# Editing a minibinder against an archaeal DUF2284 protein

A loop proline, its rigid ring offering a small nonpolar surface, marked this site on the DUF2284 domain-containing protein from a Thermoplasmatales archaeon. Every structure and binding effect described here was a computed estimate, still in need of experimental confirmation.

Target sequence: MDDQESGFLIKEINVKDLVFDIRTRIQCVYCERYGKKLTCPPHIPDLHYFFEFFKKYSRAVLILKRYDALTEETRVSSTRELTQKVIDIENEYKRQGFYYAAGFIGGSCKECKICPNSGCVHPDRARIPLEATGVDVIKTCENLGVTLPRPAVGKPFYRVGLVVID

Starting 68-residue minibinder: GKKTLEEAEKEIKEILEEAKKNNLMSSENQFLLRFGIRAVVGLFNGKNPEEEEKLKEIIEKLVEEYIK

Modelled complex:
């Protein structure tokens, strides 16, 4: 269950455990990355698409890691680390025959500093943030027994990702 | 369902060719493009780390040709 060597907590969940709240899009509108990342609004499908998309799944794994302090360096490195973990788990399920397994990351995509105007240049790695899909990550984690502190510079924070399986 | 490096390269090239015919900045086309390439990569990743690095280089080359 846990990946003790990497410090990730991996929790098997039902997709029904995800808390959806369309008001989560409000935070994206005020985000500095709105309109700047191809994996963030408005460049991703709308919330209705994700609501219907997730309904096609029953099983998922929630992927969490706690980081000691939020800094500019850890803001970037934590998402990069989670992204690789999400990719590895997604690919493991795809190899088992779950063709539609799909991973979502925590924090905006960090594969590029600036997204190119021509389209995504890391199509194999780029993933949509779970929080951009309409999932209330904080409430979802609270209901599963994990309290996420509000991120603040110099304070502990979590990165939360998801792989839907089937 | 494992893919050889040659099969993966061919399939990724086909996906990129089709995406280029459409609006690359379309949110649905970008989502489908990424989904398709990730599926090819996932089926390939049953091999070893050296072949994974070669596939990464191939993807970078094809992206340079079709997107950049």
């Amino acid at each position: 269950m846990d990946d003790q060597e990497s410090g990730f907590l991996i929790k098997e969940i039902n997709v029904k455990d995800l808390v959806f709240d369309i008001r989560t899009r409000i935070q994206c509108v005020y985000c500095e990355r709105y309109g700047k990342k191809l994996t963030c609004p408005p460049h991703i499908p709308d919330l209705h698409y994700f609501f219907e998309f997730f309904k096609k799944y029953s099983r998922a794994v929630l992927i969490l890691k706690r980081y000691d302090a939020l800094t500019e360096e850890t803001r970037v490195s934590s998402t990069r680390e989670l992204t690789q973990k999400v990719i590895d788990i997604e690919n493991e399920y795809k190899r088992q025959g779950f063709y539609y397994a799909a991973g979502f990351i925590g924090g905006s995509c960090k594969e590029c500093k600036i997204c190119p105007n021509s389209g995504c240049v890391h199509p194999d790695r780029a993933r949509i943030p779970l929080e951009a899909t309409g999932v209330d990550v904080i409430k979802t984690c609270e209901n599963l027994g994990v309290t996420l502190p509000r991120p603040a510079v110099g304070k502990p924070f979590y990165r939360v990702g998801l792989v839907v399986i089937d | 369902g494992k893919k050889t490096l040659e099969e993966a390269e061919k399939e990724i090239k086909e996906i990129l060719e089709e995406a280029k015919k459409n609006n690359l900045m379309s949110s649905e086309n970008q989502f489908l493009l990424r989904f398709g390439i990730r599926a090819v990569v996932g089926l390939f990743n049953g091999k070893n780390p050296e072949e994974e690095e070669k596939l990464k280089e191939i993807i970078e080359k094809l992206v340079e040709e079709y997107i950049k």

That proline, target P123, lay against binder R34, I37 and V63. The binder's second helix supplied most of the contacts, and its third followed the target loop from S118 to D124. Each mutant was built on, and compared with, the best design so far, called the incumbent.

## L55F

With L55F in place, the binder was predicted to fall far below the incumbent. Binder L55, in the third helix, had no steady target contact, yet the mutant gave no reliable bound structure. The larger ring may have disturbed packing within the binder.

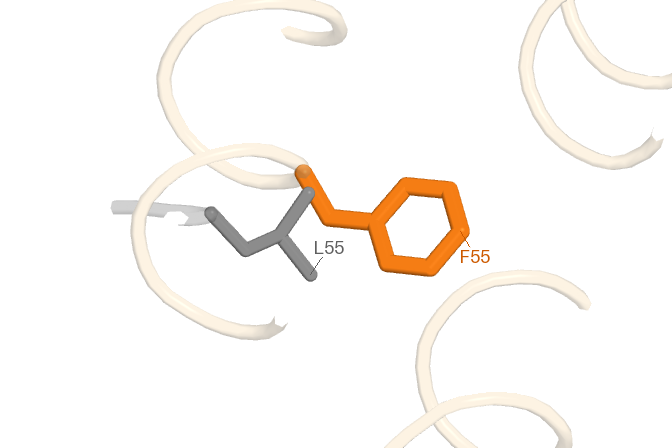
L55F, with no target residue near enough to draw; close-ups show old side chains in gray, new ones in orange and target residues in blue. Dashes in these pictures mark polar contacts in a single prediction; the description keeps to bonds found in a majority of the models.

## G46A

G46A made a much weaker predicted hit than the incumbent. Binder G46 lay in a loop without lasting target contact, and alanine left the binding arrangement uncertain. Glycine permits backbone angles that alanine resists, which this loop may have needed.

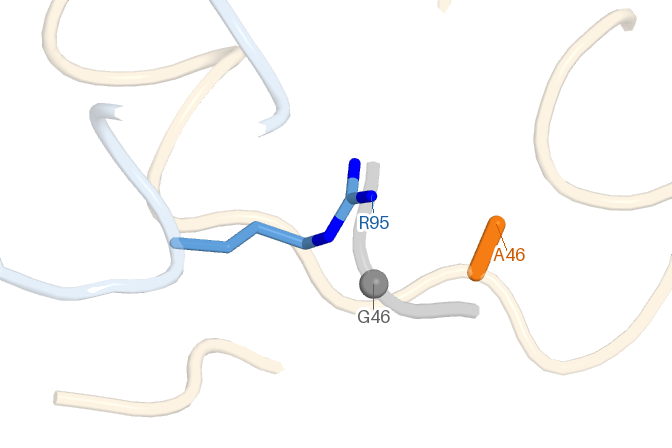
G46A, overlaid on the earlier pose, with target R95.

## A39E

Predicted binding went down sharply with A39E. Binder A39, in the second helix, had rested on target Y99, whereas the mutant could not be placed with confidence. A carboxylate was probably costly to bury against that aromatic ring.

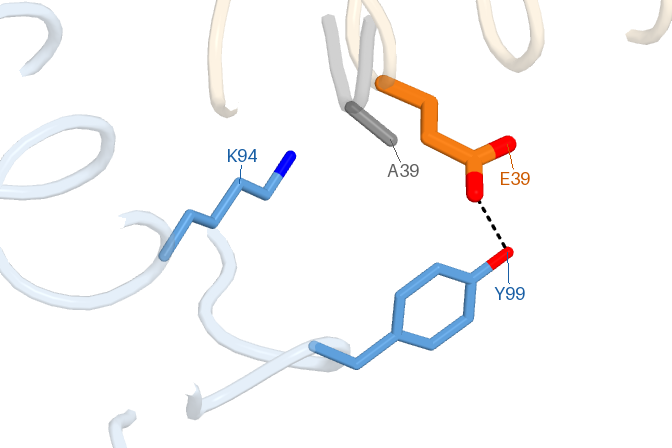
A39E with target K94 and Y99.

## L24Q

With L24Q, the modelled complex seemed about as tightly bound as before. Binder loop residue L24 had only grazed target S118, and glutamine made no steady contact. Binder S27 traded target H43 for P45, and E28 gained P45 and Y49, while Q30 lost its hydrogen bond to the C120 backbone and R34 left A126. These shifts may have cancelled out, and the incumbent stayed.

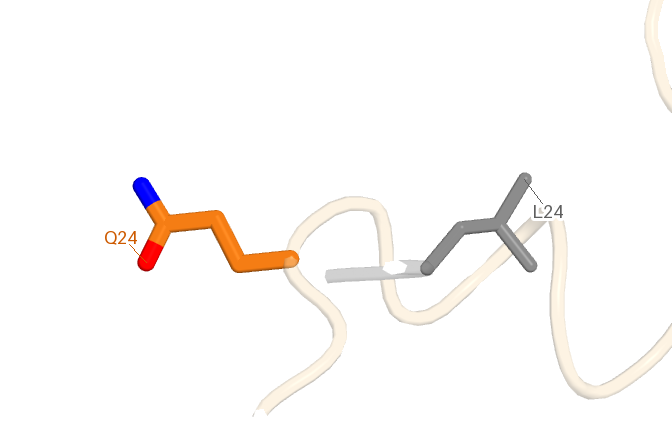
L24Q, with the old binder overlaid on the new pose and no target residue near enough to draw.

## I37V, R38Q and A39I

With I37V, R38Q and A39I together in the second helix, the binder was predicted to outbind the incumbent, and all were carried forward. Binder V37 kept isoleucine's contacts with target P123 and D124, while I39 extended from Y99 to Y100.

Binder R38 had formed a salt bridge with target E90, but also sat near the like charge of R127. Neutral Q38 gave up that bridge, still lay against D124 and R127, and hydrogen-bonded to R127 and the backbones of P123 and A126. Its own backbone bonded to K94. Elsewhere, binder R34 gained a hydrogen bond to the target L38 backbone but left A126, and S27 left H43 and I44. Relieved repulsion and fuller packing were both plausible, but this mutant could not apportion the credit.

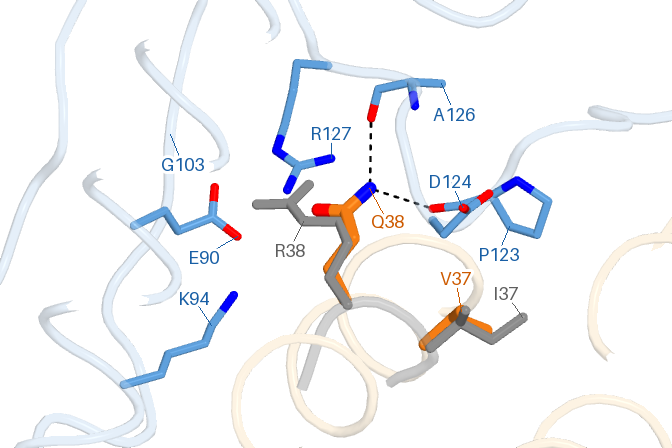
R38Q and I37V with target E90, K94, P123, D124, A126 and R127.

## V63L

V63L produced a far weaker hit in the prediction. From the third helix, binder V63 had nestled against target V121 and P123, but leucine yielded no dependable complex. Both are hydrophobic, so leucine's longer reach was the likelier problem.

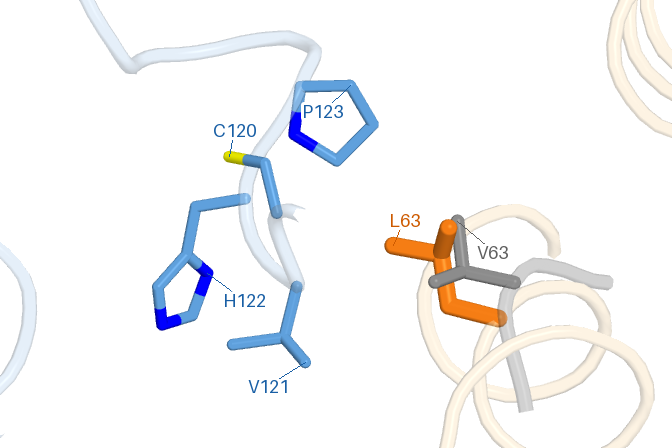
V63L with target C120, V121, H122 and P123.

## F31L

Computed binding went down with F31L. Binder F31, in the second helix, had covered target P45, Y49, F53 and I128, of which leucine retained only P45. Binder I39 also lost target Y100, and L43 lost K94. Leucine seemed too small to span this hydrophobic patch.

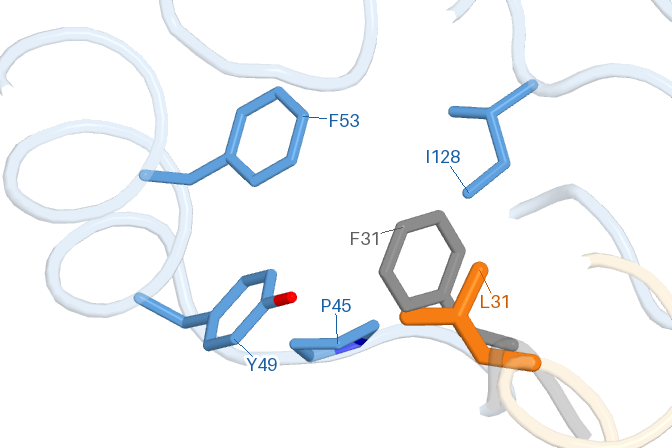
F31L with target P45, Y49, F53 and I128.

## E17K

With E17K, the modelled complex seemed more tightly bound, and the mutant became the incumbent. Neither side chain at this first-helix position held on to the target. Binder S27 regained target H43 and I44, E28 met Y49, and Q30 lost its bond to the C120 backbone. The charge reversal may have acted indirectly, though the contacts did not show how.

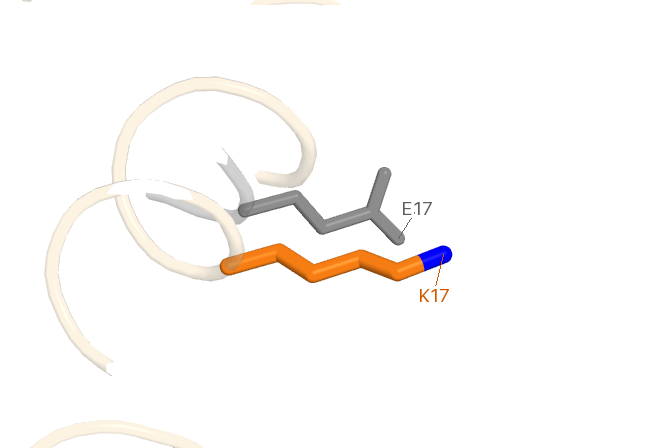
E17K, with no target residue near enough to draw.

## Q38R

With Q38R in place, the binder was expected to underperform the incumbent badly. Binder Q38 had hydrogen-bonded to the target P123 and A126 backbones, and restoring arginine left no credible pose. This isolated glutamine's value alongside V37 and I39. Arginine presumably fitted those backbone groups poorly and brought back repulsion from target R127.

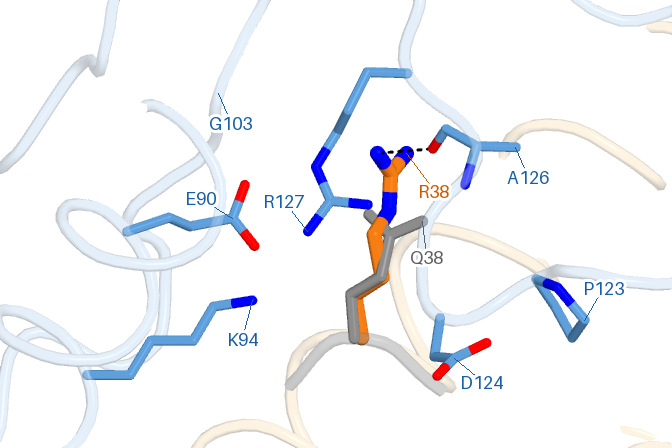
Q38R with target E90, K94, P123, D124, A126 and R127.

## L24F

L24F gave a predicted hit comparable to the incumbent and was not kept. Neither leucine nor phenylalanine engaged the target steadily from this binder loop. Together with L24Q, this suggested a tolerant position.

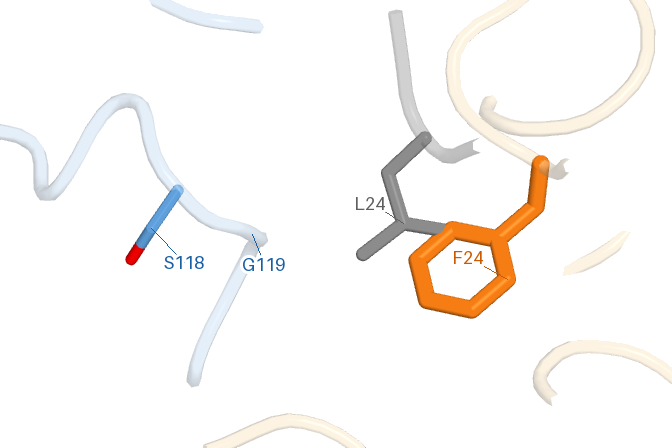
L24F with target S118 and G119.

## L32F

Predicted binding dropped steeply with L32F. Binder L32, in the second helix, had only brushed target Y49, and phenylalanine prevented any trustworthy placement. The ring may have crowded the interface or the binder's own core.

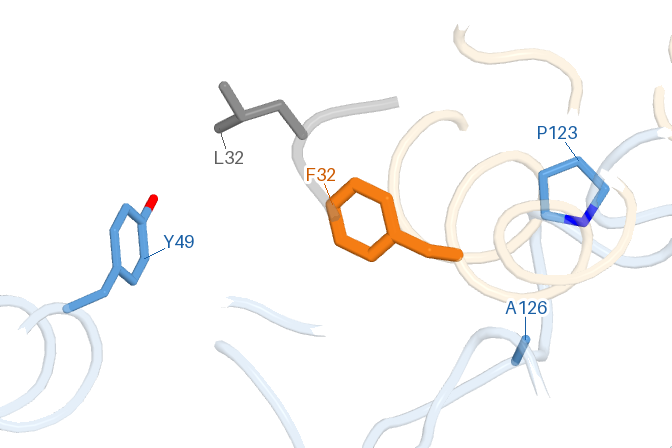
L32F, overlaid on the earlier pose, with target Y49, P123 and A126.

## F31Q

With F31Q, the complex was predicted to be far more loosely bound. In place of binder F31's contacts with target P45, Y49, F53 and I128, no convincing interface emerged. Leucine had at least preserved a pose, so this patch appeared to need nonpolar character as well as size.

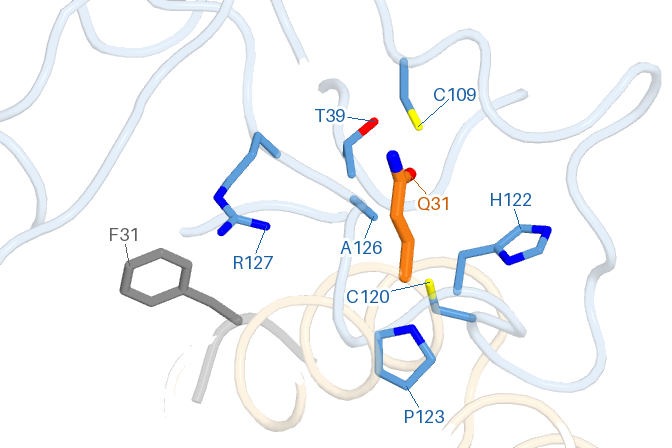
F31Q, overlaid on the earlier pose, with target residues including T39, C120, P123 and A126.

## R34Y

With R34Y in place, the binder was predicted to trail the incumbent by a wide margin. Binder R34, in the second helix, had lain against target C120 and P123, and tyrosine kept both and added A126. However, binder S27 lost target H43 and I44, and E28 lost Y49. The rigid ring may have won its local contact by displacing the start of the helix.

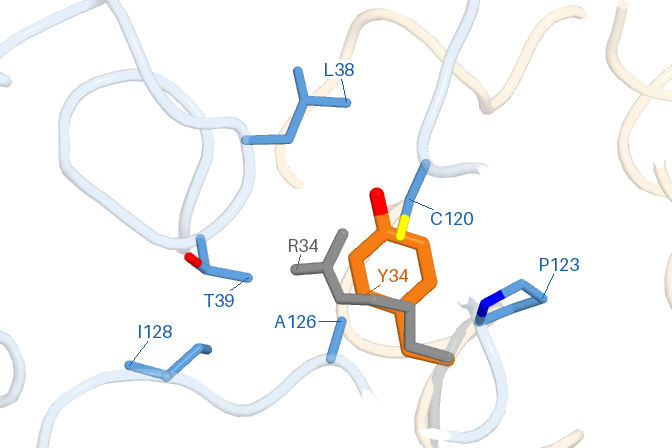
R34Y with target L38, T39, C120, P123, A126 and I128.

## M25T

M25T made a stronger predicted hit and joined the incumbent. Neither methionine nor threonine in this binder loop touched the target consistently. Farther along, the backbone of binder G42 gained a hydrogen bond to target R95. A subtle repositioning was possible, but the link was unclear.

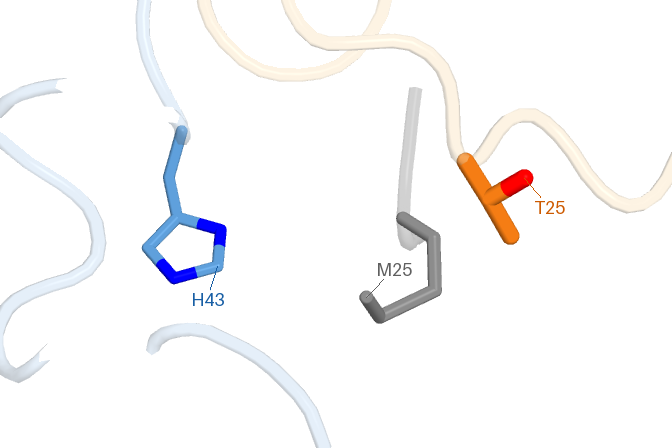
M25T with target H43.

## Q38R on the T25 background

Computed binding again fell sharply with Q38R, now in a binder carrying T25. Binder Q38's bonds to the target P123 and A126 backbones gave way to an unresolved pose, reinforcing the case for a neutral amide beside target R127.

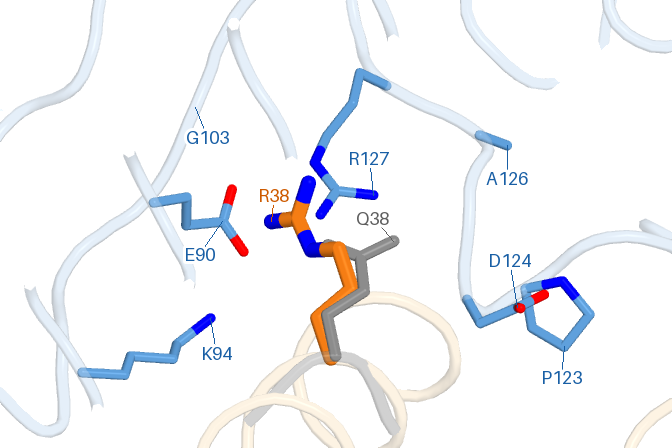
Q38R with target E90, K94, P123, D124, A126 and R127.

## K21E

With K21E, the modelled complex seemed more tightly bound, and the edit was kept. Binder position 21, in the first helix, had no steady target contact before or after, so contacts did not explain the gain. Glutamate could have paired with binder K17 about a turn away, steadying the helix.

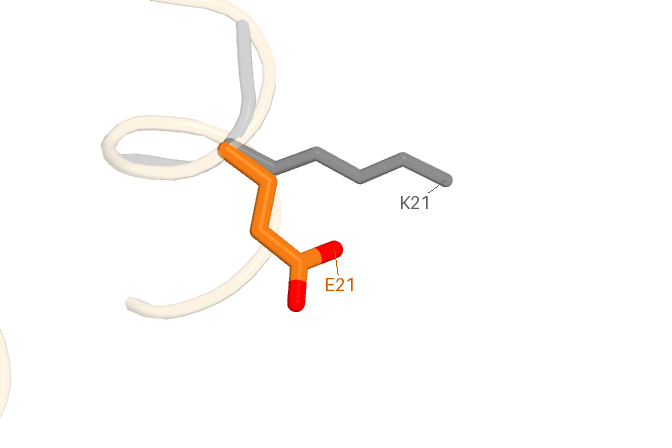
K21E, with no target residue near enough to draw.

## The resulting design

The best design carried E17K, K21E, M25T, I37V, R38Q and A39I. It was predicted to bind far better than the start, with a confidently modelled interface.

Final sequence: GKKTLEEAEKEIKEILKEAKENNLTSSENQFLLRFGVQIVVGLFNGKNPEEEEKLKEIIEKLVEEYIK

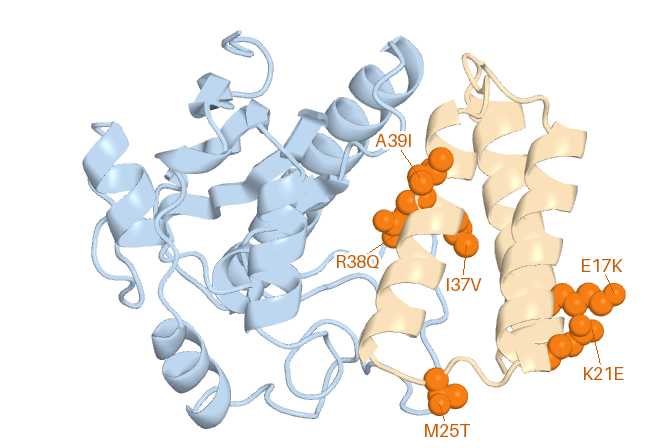
The final complex, with the target in pale blue, the binder in pale orange and side chains that differ from the start as orange spheres.

## What this target wanted

The predictions favored a large aromatic at binder position 31, where phenylalanine finally covered target P45, Y49, F50, F53 and I128. At binder position 38 they favored neutral glutamine, bonded to the target P123 and A126 backbones. Around target P123, they preferred binder R34 to tyrosine and V63 to leucine, with V37 alongside. Target Y99 and Y100 suited nonpolar binder I39, though its benefit was never isolated, and the untested binder F35 met target Y100 and A102.

They disfavored smaller or polar residues at binder position 31, arginine at 38, glutamate at 39, phenylalanine at 32 or 55, and alanine in place of G46. Binder position 24 was forgiving, while K17, E21 and T25 improved predicted binding without any steady target contact of their own.